Mutations in a nanobody against a bacterial YtkA-like domain-containing protein

Target sequence: MNTLEVALERGQTAFRPGEEVRGTASWSLEEPPKAVEVRLYWHTQGKGDQDVEVVETTVLPGPGQMDRREFRFRLPEGPYSFSGKLISLLWAIEVVASPGDMAGRAGIVVSPSGREVVIGRPEGS

Starting nanobody, numbered sequentially along the chain: EVQLVESGGGLVQAGGSLRLFCAASGFISGIALEAWLRQAPGKRREWVALILRSGSTEYADSVKDRFTISRDNAKNTVSLQMNSLKPEDTAIYFCARYLRGGRTLWGQGTQVTVSS

Here is the predicted structure of the unmutated complex.
């Protein structure tokens, strides 16, 4: 069984623009990976819109079949997270192993207050 | 270096309208998202409206049904039509373009003042 996980430092999931996000990527794979990356990205979710923008990628050198690595990213000035009536903008950190594109993810919020800004519809509706 | 320039701000009475424009000084490739934001005195910068590459739009609740963001691809401009303006809309308005690779372009801002 292949498992990959992103764990955020102190469990923090909400951040202001420009803050540093730290955490640990860990995995246990059935086969040795050729490559493992950690990506900081945002994507849109909603009717008809599925944009993804990878902001930064960290390639983890010499990845083992079972491994644990620290990562950090400095968040850009935006765009801000939001939950809109039609479209949401969501940030995440993802660890991806190749081949096979196996991945683990942790969602984060990027906003001026360090909290999600609700625009229209409550999250989860 | 490409710069964004806002125009169309000014002083207007409550209930009035303004149209803001955002133009680029040159060609920009790799635009992922375009937006209008504002900053009122003593407050944090907040987003107002955005338009995705697809043309889909979203608005802050405080301006919904009063403001409209539009893109003119031929002129490479983004605009914000602001109707039914209220004193609480008084702010410096900035346009932003979020580019691939995490770069953000900002304009210097245009003042909108709504008097009662």
């Amino acid at each position: 069984m292949n498992t990959l996980e992103v764990a955020l430092e102190r469990g923090q999931t909400a951040f202001r623009p420009g803050e540093e996000v730290r955490g640990t990527a860990s995995w246990s794979l059935e086969e040795p990976p050729k490559a493992v990356e950690v990506r900081l990205y945002w994507h849109t979710q909603g009717k008809g819109d599925q944009d993804v923008e990878v902001v930064e990628t960290t390639v983890l050198p010499g990845p083992g079949q079972m491994d644990r690595r620290e990562f950090r990213f400095r968040l850009p000035e935006g765009p801000y997270s939001f939950s809109g009536k039609l479209i949401s903008l969501l940030w995440a950190i993802e660890v991806v192993a190749s081949p096979g594109d196996m991945a683990g993810r942790a969602g984060i919020v990027v906003s001026p207050s360090g909290r999600e800004v609700v625009i229209g519809r409550p999250e989860g509706s | 270096e490409v710069q964004l320039v806002e125009s169309g701000g000014g002083l207007v009475q409550a209930g009035g309208s303004l149209r803001l424009f955002c133009a680029a000084s040159g060609f920009i490739s790799g635009i992922a998202l375009e937006a209008w934001l504002r900053q009122a005195p003593g407050k944090r910068r907040e987003w107002v409206a955005l338009i995705l590459r697809s043309g889909s739009t979203e608005y802050a609740d405080s301006v919904k049904d009063r403001f409209t963001i539009s893109r003119d691809n031929a002129k490479n401009t983004v605009s914000l039509q602001m109707n039914s303006l209220k004193p609480e809309d008084t702010a410096i308005y900035f346009c932003a373009r979020y580019l691939r690779g995490g770069r953000t372009l900002w304009g210097q801002g245009t003042q909108v003042t709504v008097s009662s």

Nothing was measured in a lab, so every structure and outcome below is a computational prediction.

1. The first mutation, T to I at position 57 in CDR2, ranked better than the starting nanobody and became the reference. Neither side chain held a steady target contact, so the effect was probably indirect. Binder A32 gained contact with target E53 and binder L52 with target W42 and D51, while binder S54 lost its hydrogen bond to target D49.

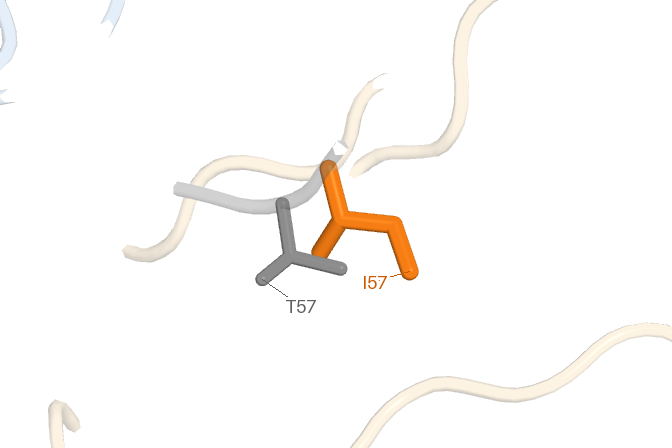
T to I at position 57, with the old side chain gray, the new one orange, and no target residue (blue in other close-ups) near enough to draw. Dashes in these pictures mark polar contacts in a single prediction; the text goes by what most predictions agree on, which may be fewer bonds.

2. A to L at position 32 in CDR1 was predicted to bind worse. Leucine met target W42 and E53 as alanine had, but binder L33 and L52 both lost W42, and L33 also lost target P79. The larger side chain may have crowded its neighbors off this hydrophobic patch.

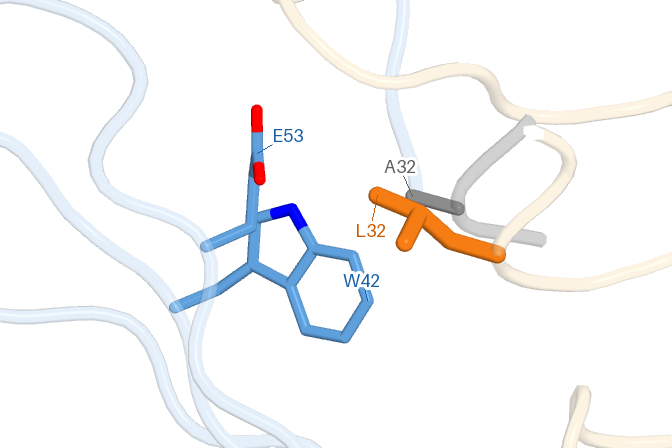
A to L at position 32, beside target W42 and E53.

3. Combining L to R at position 33 with L to H at position 99 ranked far worse. Binder L33 had rested against target W42 and P79, whereas L99 in CDR3 only grazed target E53. The mutant had no reliable pose. A charge on that nonpolar patch is a plausible cause, though the mutations were not separated.

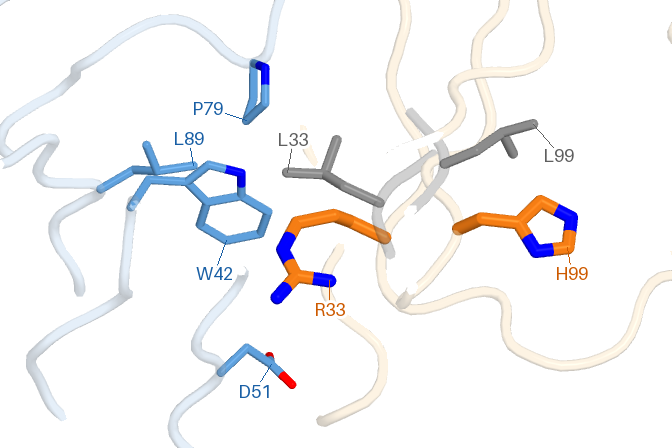
L to R at position 33 and L to H at position 99, with target W42, D51, P79 and L89.

4. Predicted affinity decreased sharply with L to Y at position 52 plus R to H at position 100. Binder L52 had nestled against target W42, T44 and D51, and R100 against target E53. No convincing complex emerged. Tyrosine may have been too bulky, or histidine too short and weakly charged beside the glutamate.

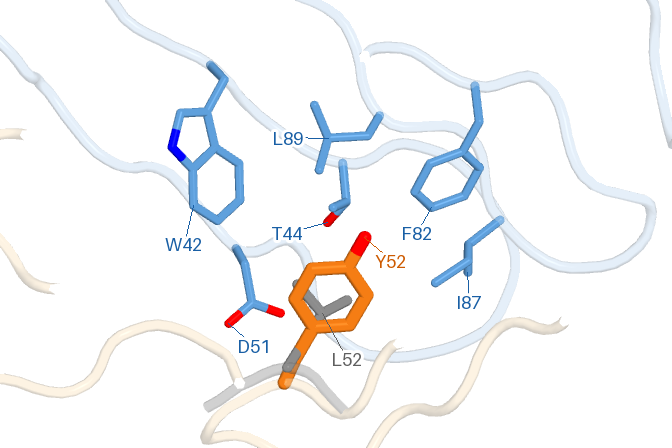
L to Y at position 52, laid onto the reference pose, with target W42, T44, D51, F82, I87 and L89.

5. G to I at position 101 in CDR3 was predicted to be strongly deleterious. The glycine backbone had hydrogen-bonded to target E53, while isoleucine lost that bond and merely brushed target V55. The loop probably needed glycine's small size or backbone freedom to make the bond.

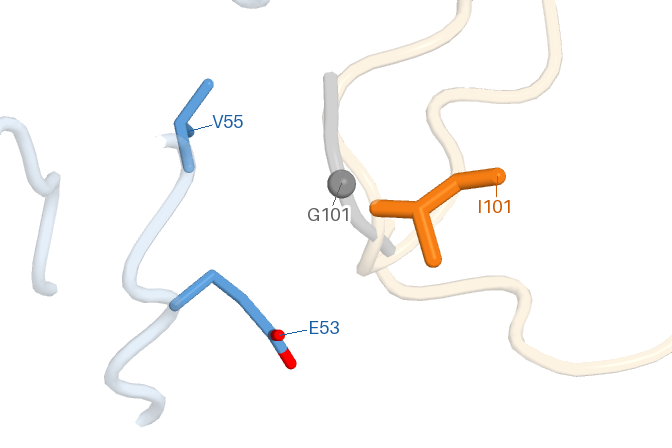
G to I at position 101, near target E53 and V55.

6. The mutant with E to Q at position 58 and R to K at position 100 ranked worse. Binder E58 had hydrogen-bonded to the backbone of target K85, L86 and I87. Glutamine lost those bonds and kept only contact with target F82, while lysine still reached target E53. A carboxylate suits a run of backbone NH groups better than an amide does, making position 58 the likelier cause.

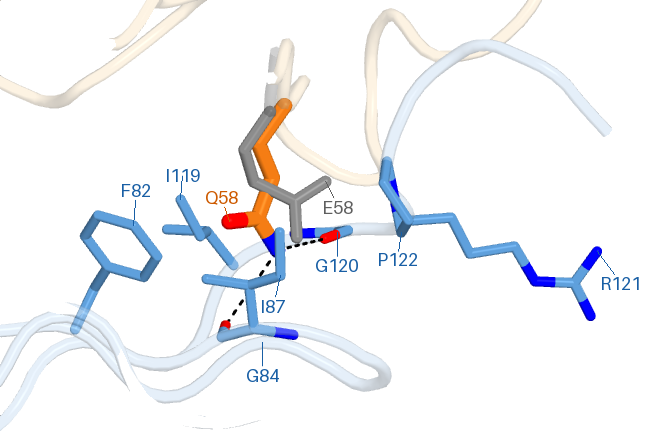
E to Q at position 58, with target F82, G84, I87 and I119 through P122.

7. A to V at position 32, together with T to S at position 104, was predicted to bind better, and both entered the reference. Valine kept contact with target W42 but not E53, and binder L33 lost W42. Position 104 had skimmed target E77 and G78, and now skimmed only E77. These contacts do not explain the gain or show which mutation supplied it.

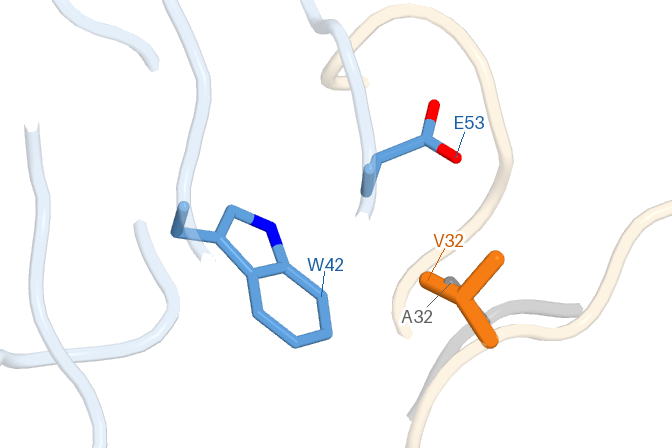
A to V at position 32, beside target W42 and E53.

8. S to Y at position 56 with I to V at position 57 was predicted to destabilize the complex greatly. Both original residues had touched the target only lightly. Tyrosine now leaned on target I87 and valine made no steady contact. The pose shifted, binder L52 lost target W42 and D51, and binder S54 lost its backbone hydrogen bond to D51. A new salt bridge from binder R53 to D51 apparently could not compensate.

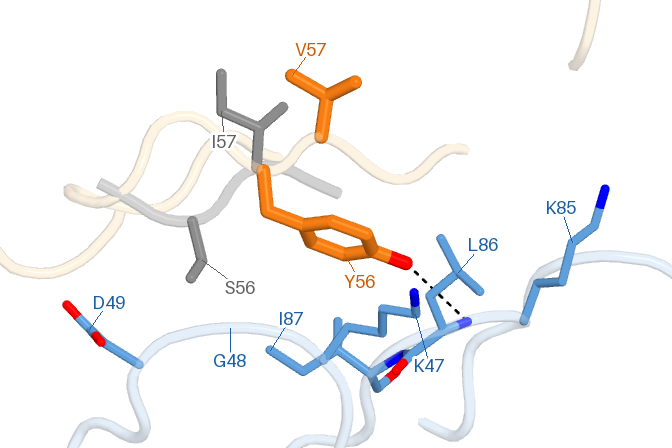
S to Y at position 56 and I to V at position 57, with target K47 through D49 and K85 through I87.

9. Pairing S to D at position 54 with G to V at position 102 ranked far worse. Binder S54 had hydrogen-bonded to target D51 through backbone and side chain, and G102 had lain lightly against target V55 and P76. The mutant could not be placed with confidence. Aspartate may have repelled D51, or valine may have strained CDR3.

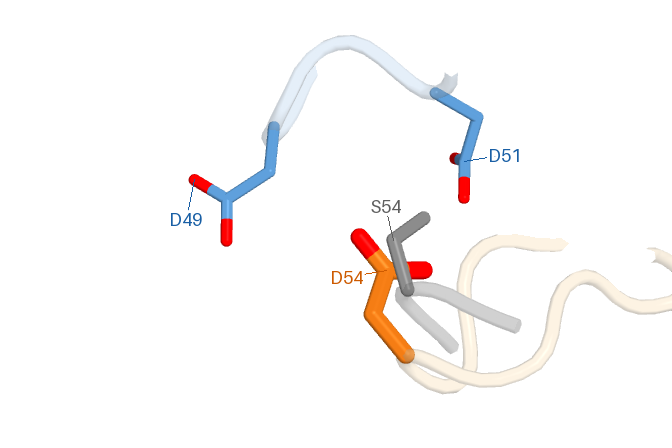
S to D at position 54, laid onto the reference pose, with target D49 and D51.

10. E to Y at position 58 plus S to T at position 104 was predicted to bind much worse. No dependable pose remained. Position 104 had only grazed target E77, and threonine had been tolerated there earlier. Suspicion therefore falls on tyrosine, which could hardly reproduce glutamate's hydrogen bonds to the backbone of target K85 through I87.

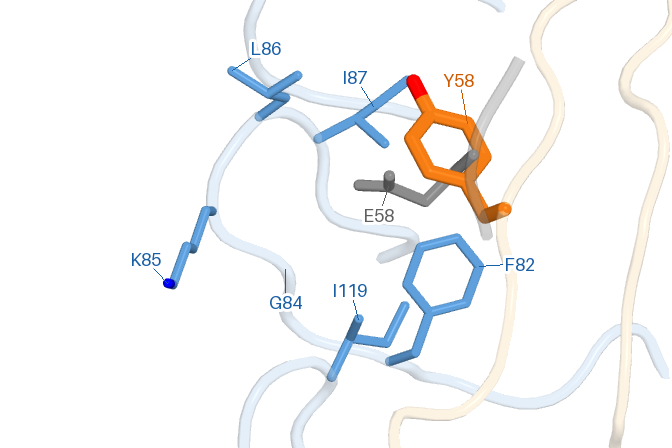
E to Y at position 58, with target F82, G84 through I87, and I119.

11. With S to R at position 54 and Y to W at position 98, predicted affinity decreased steeply. Tryptophan retained tyrosine's contacts with target G78 and P79 and added a hydrogen bond to the G78 backbone. Arginine, despite its complementary charge, lost serine's bonds to target D51, and binder L52 slipped off target W42 and D51. That suggests a disturbed CDR2, without clearing tryptophan.

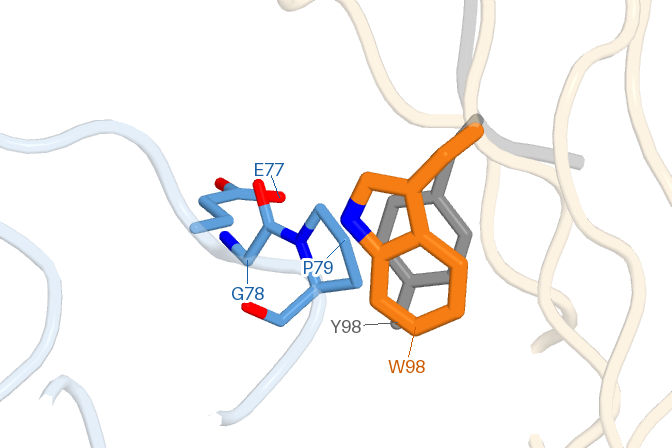
Y to W at position 98, beside target E77, G78 and P79.

12. S to E at position 54 and I to D at position 57 were jointly predicted to be highly deleterious. Glutamate only brushed target D49, abandoning the bonds to D51, and aspartate stayed marginal to target I87. Binder L52 again lost target W42 and D51. Salt bridges formed from binder R53 to D51 and binder R100 to target E53, but added negative charge probably suited this acidic region poorly.

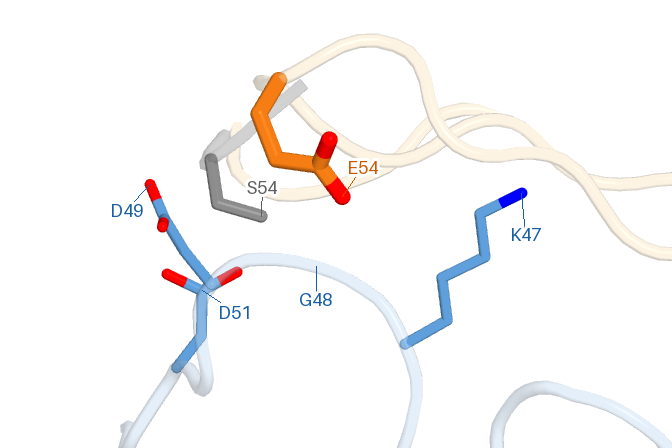
S to E at position 54, with target K47, G48, D49 and D51.

13. R to K at position 100, this time alone, was predicted to be neutral, and the reference kept arginine. Either long, positive side chain could lie against target E53. This supports blaming glutamine at position 58 for mutant 6, although the reference had changed since then.

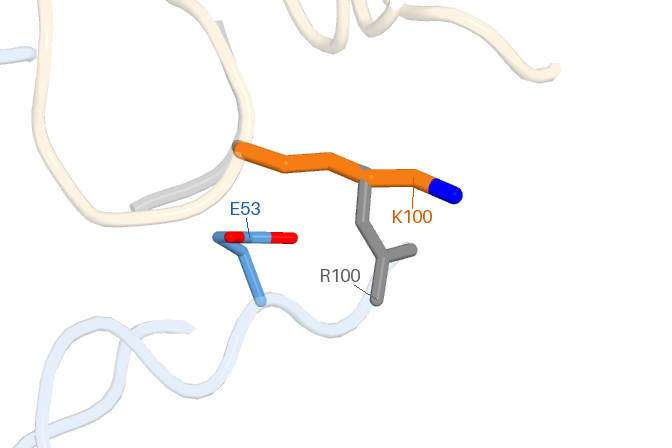
R to K at position 100, next to target E53.

14. I to P at position 31 with Y to F at position 98 ranked far better, and this mutant became the reference. Position 31 had no steady target contact before or after. Phenylalanine kept target G78 and P79 and added Y80. In the framework, binder R45 gained a backbone hydrogen bond and salt bridge with target E123, and binder W47 reached target V117, while binder L37 lost Y80. Removing the hydroxyl may have let the ring settle closer, or proline may have stiffened CDR1, but neither was tested alone.

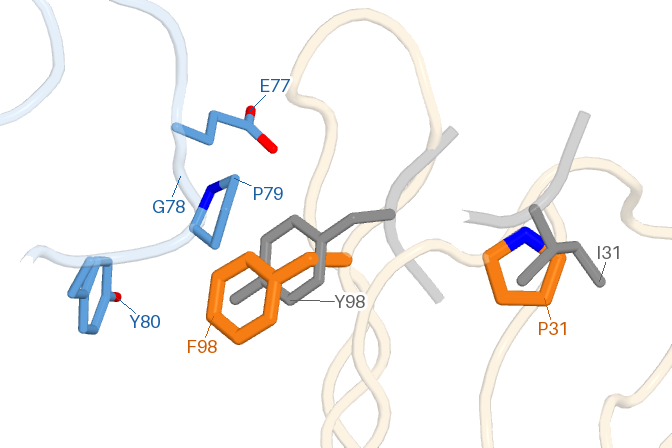
Y to F at position 98 and I to P at position 31, with target E77 through Y80.

15. L to I at position 33 was predicted to bind far worse. Leucine had only light contact with target P79, F82 and L89, whereas isoleucine pressed against target W42. The pose shifted, breaking the links from binder R45 to target E123 and binder W47 to target V117. Side-chain shape evidently mattered even where contact was slight.

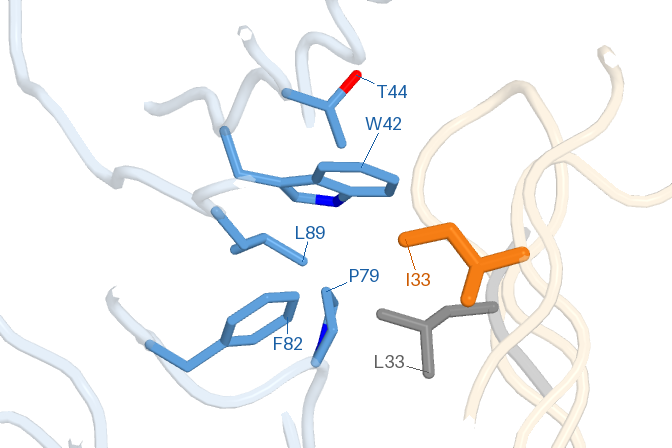
L to I at position 33, with target W42, T44, P79, F82 and L89.

16. V to L at position 32 ranked much worse. Leucine kept target W42 and added E53, but the nanobody moved, losing binder R45's bonds to target E123 and binder W47's backbone bond to target G120. As in mutant 2, leucine seemed too large here.

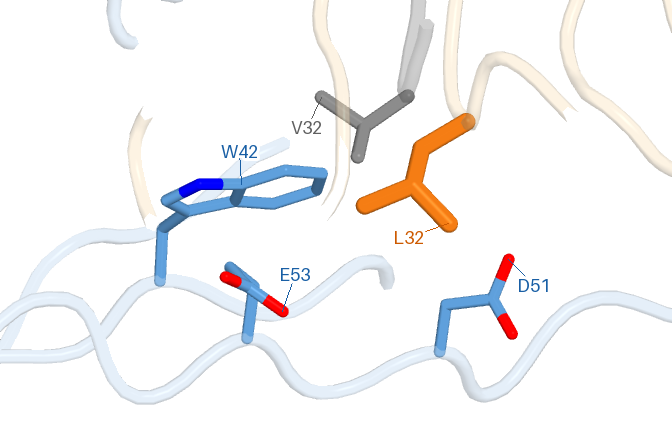
V to L at position 32, with target W42, D51 and E53.

17. L to Q at position 33 plus L to A at position 50 was predicted to destabilize the complex severely. Glutamine made firmer contact than leucine, meeting target P79 and Y80 and hydrogen-bonding to the Y80 backbone, and alanine still touched target F82. Yet the pose shifted, binder R45 lost target E123, and binder W47 lost target I119. The local gains apparently did not offset those losses.

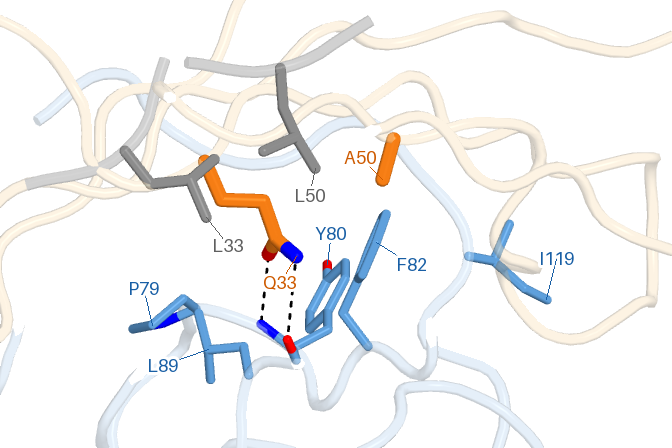
L to Q at position 33 and L to A at position 50, with target P79, Y80, F82, L89 and I119.

The best design was mutant 14, which ranked far better than the start and had a confidently predicted interface. It carried P31, V32, I57, F98 and S104.

Final nanobody: EVQLVESGGGLVQAGGSLRLFCAASGFISGPVLEAWLRQAPGKRREWVALILRSGSIEYADSVKDRFTISRDNAKNTVSLQMNSLKPEDTAIYFCARFLRGGRSLWGQGTQVTVSS

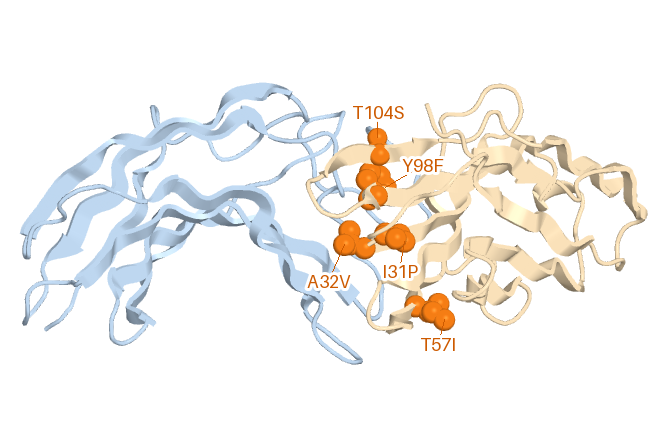
The final complex, with the target pale blue, the binder pale orange, and side chains that differ from the start as orange spheres.

Against this target, the predictions favor nonpolar side chains of the right size on its hydrophobic patches: binder V32 on target W42, binder L50 on target F82, binder L52 on target T44 and I87, and binder F98 along target G78 to Y80. They also favor keeping binder L33 and I57, despite little direct contact.

The favored polar anchors are binder E58 against the target backbone at K85 to I87, a small hydroxyl at binder 54 for target D51, and glycine at binder 101 for target E53, with R or K at binder 100. The framework contributes too, with binder R45 and W47 holding target E123 and the residues just before it, although those positions were never mutated.

The predictions argue against leucine at binder 32, isoleucine at 33 or 101 and, on evidence from paired mutations only, charge at 54, tyrosine at 52 or 56, and replacing E58. A new contact or salt bridge was a poor trade when CDR2 lost its hold on target D51 or the framework lost target E123.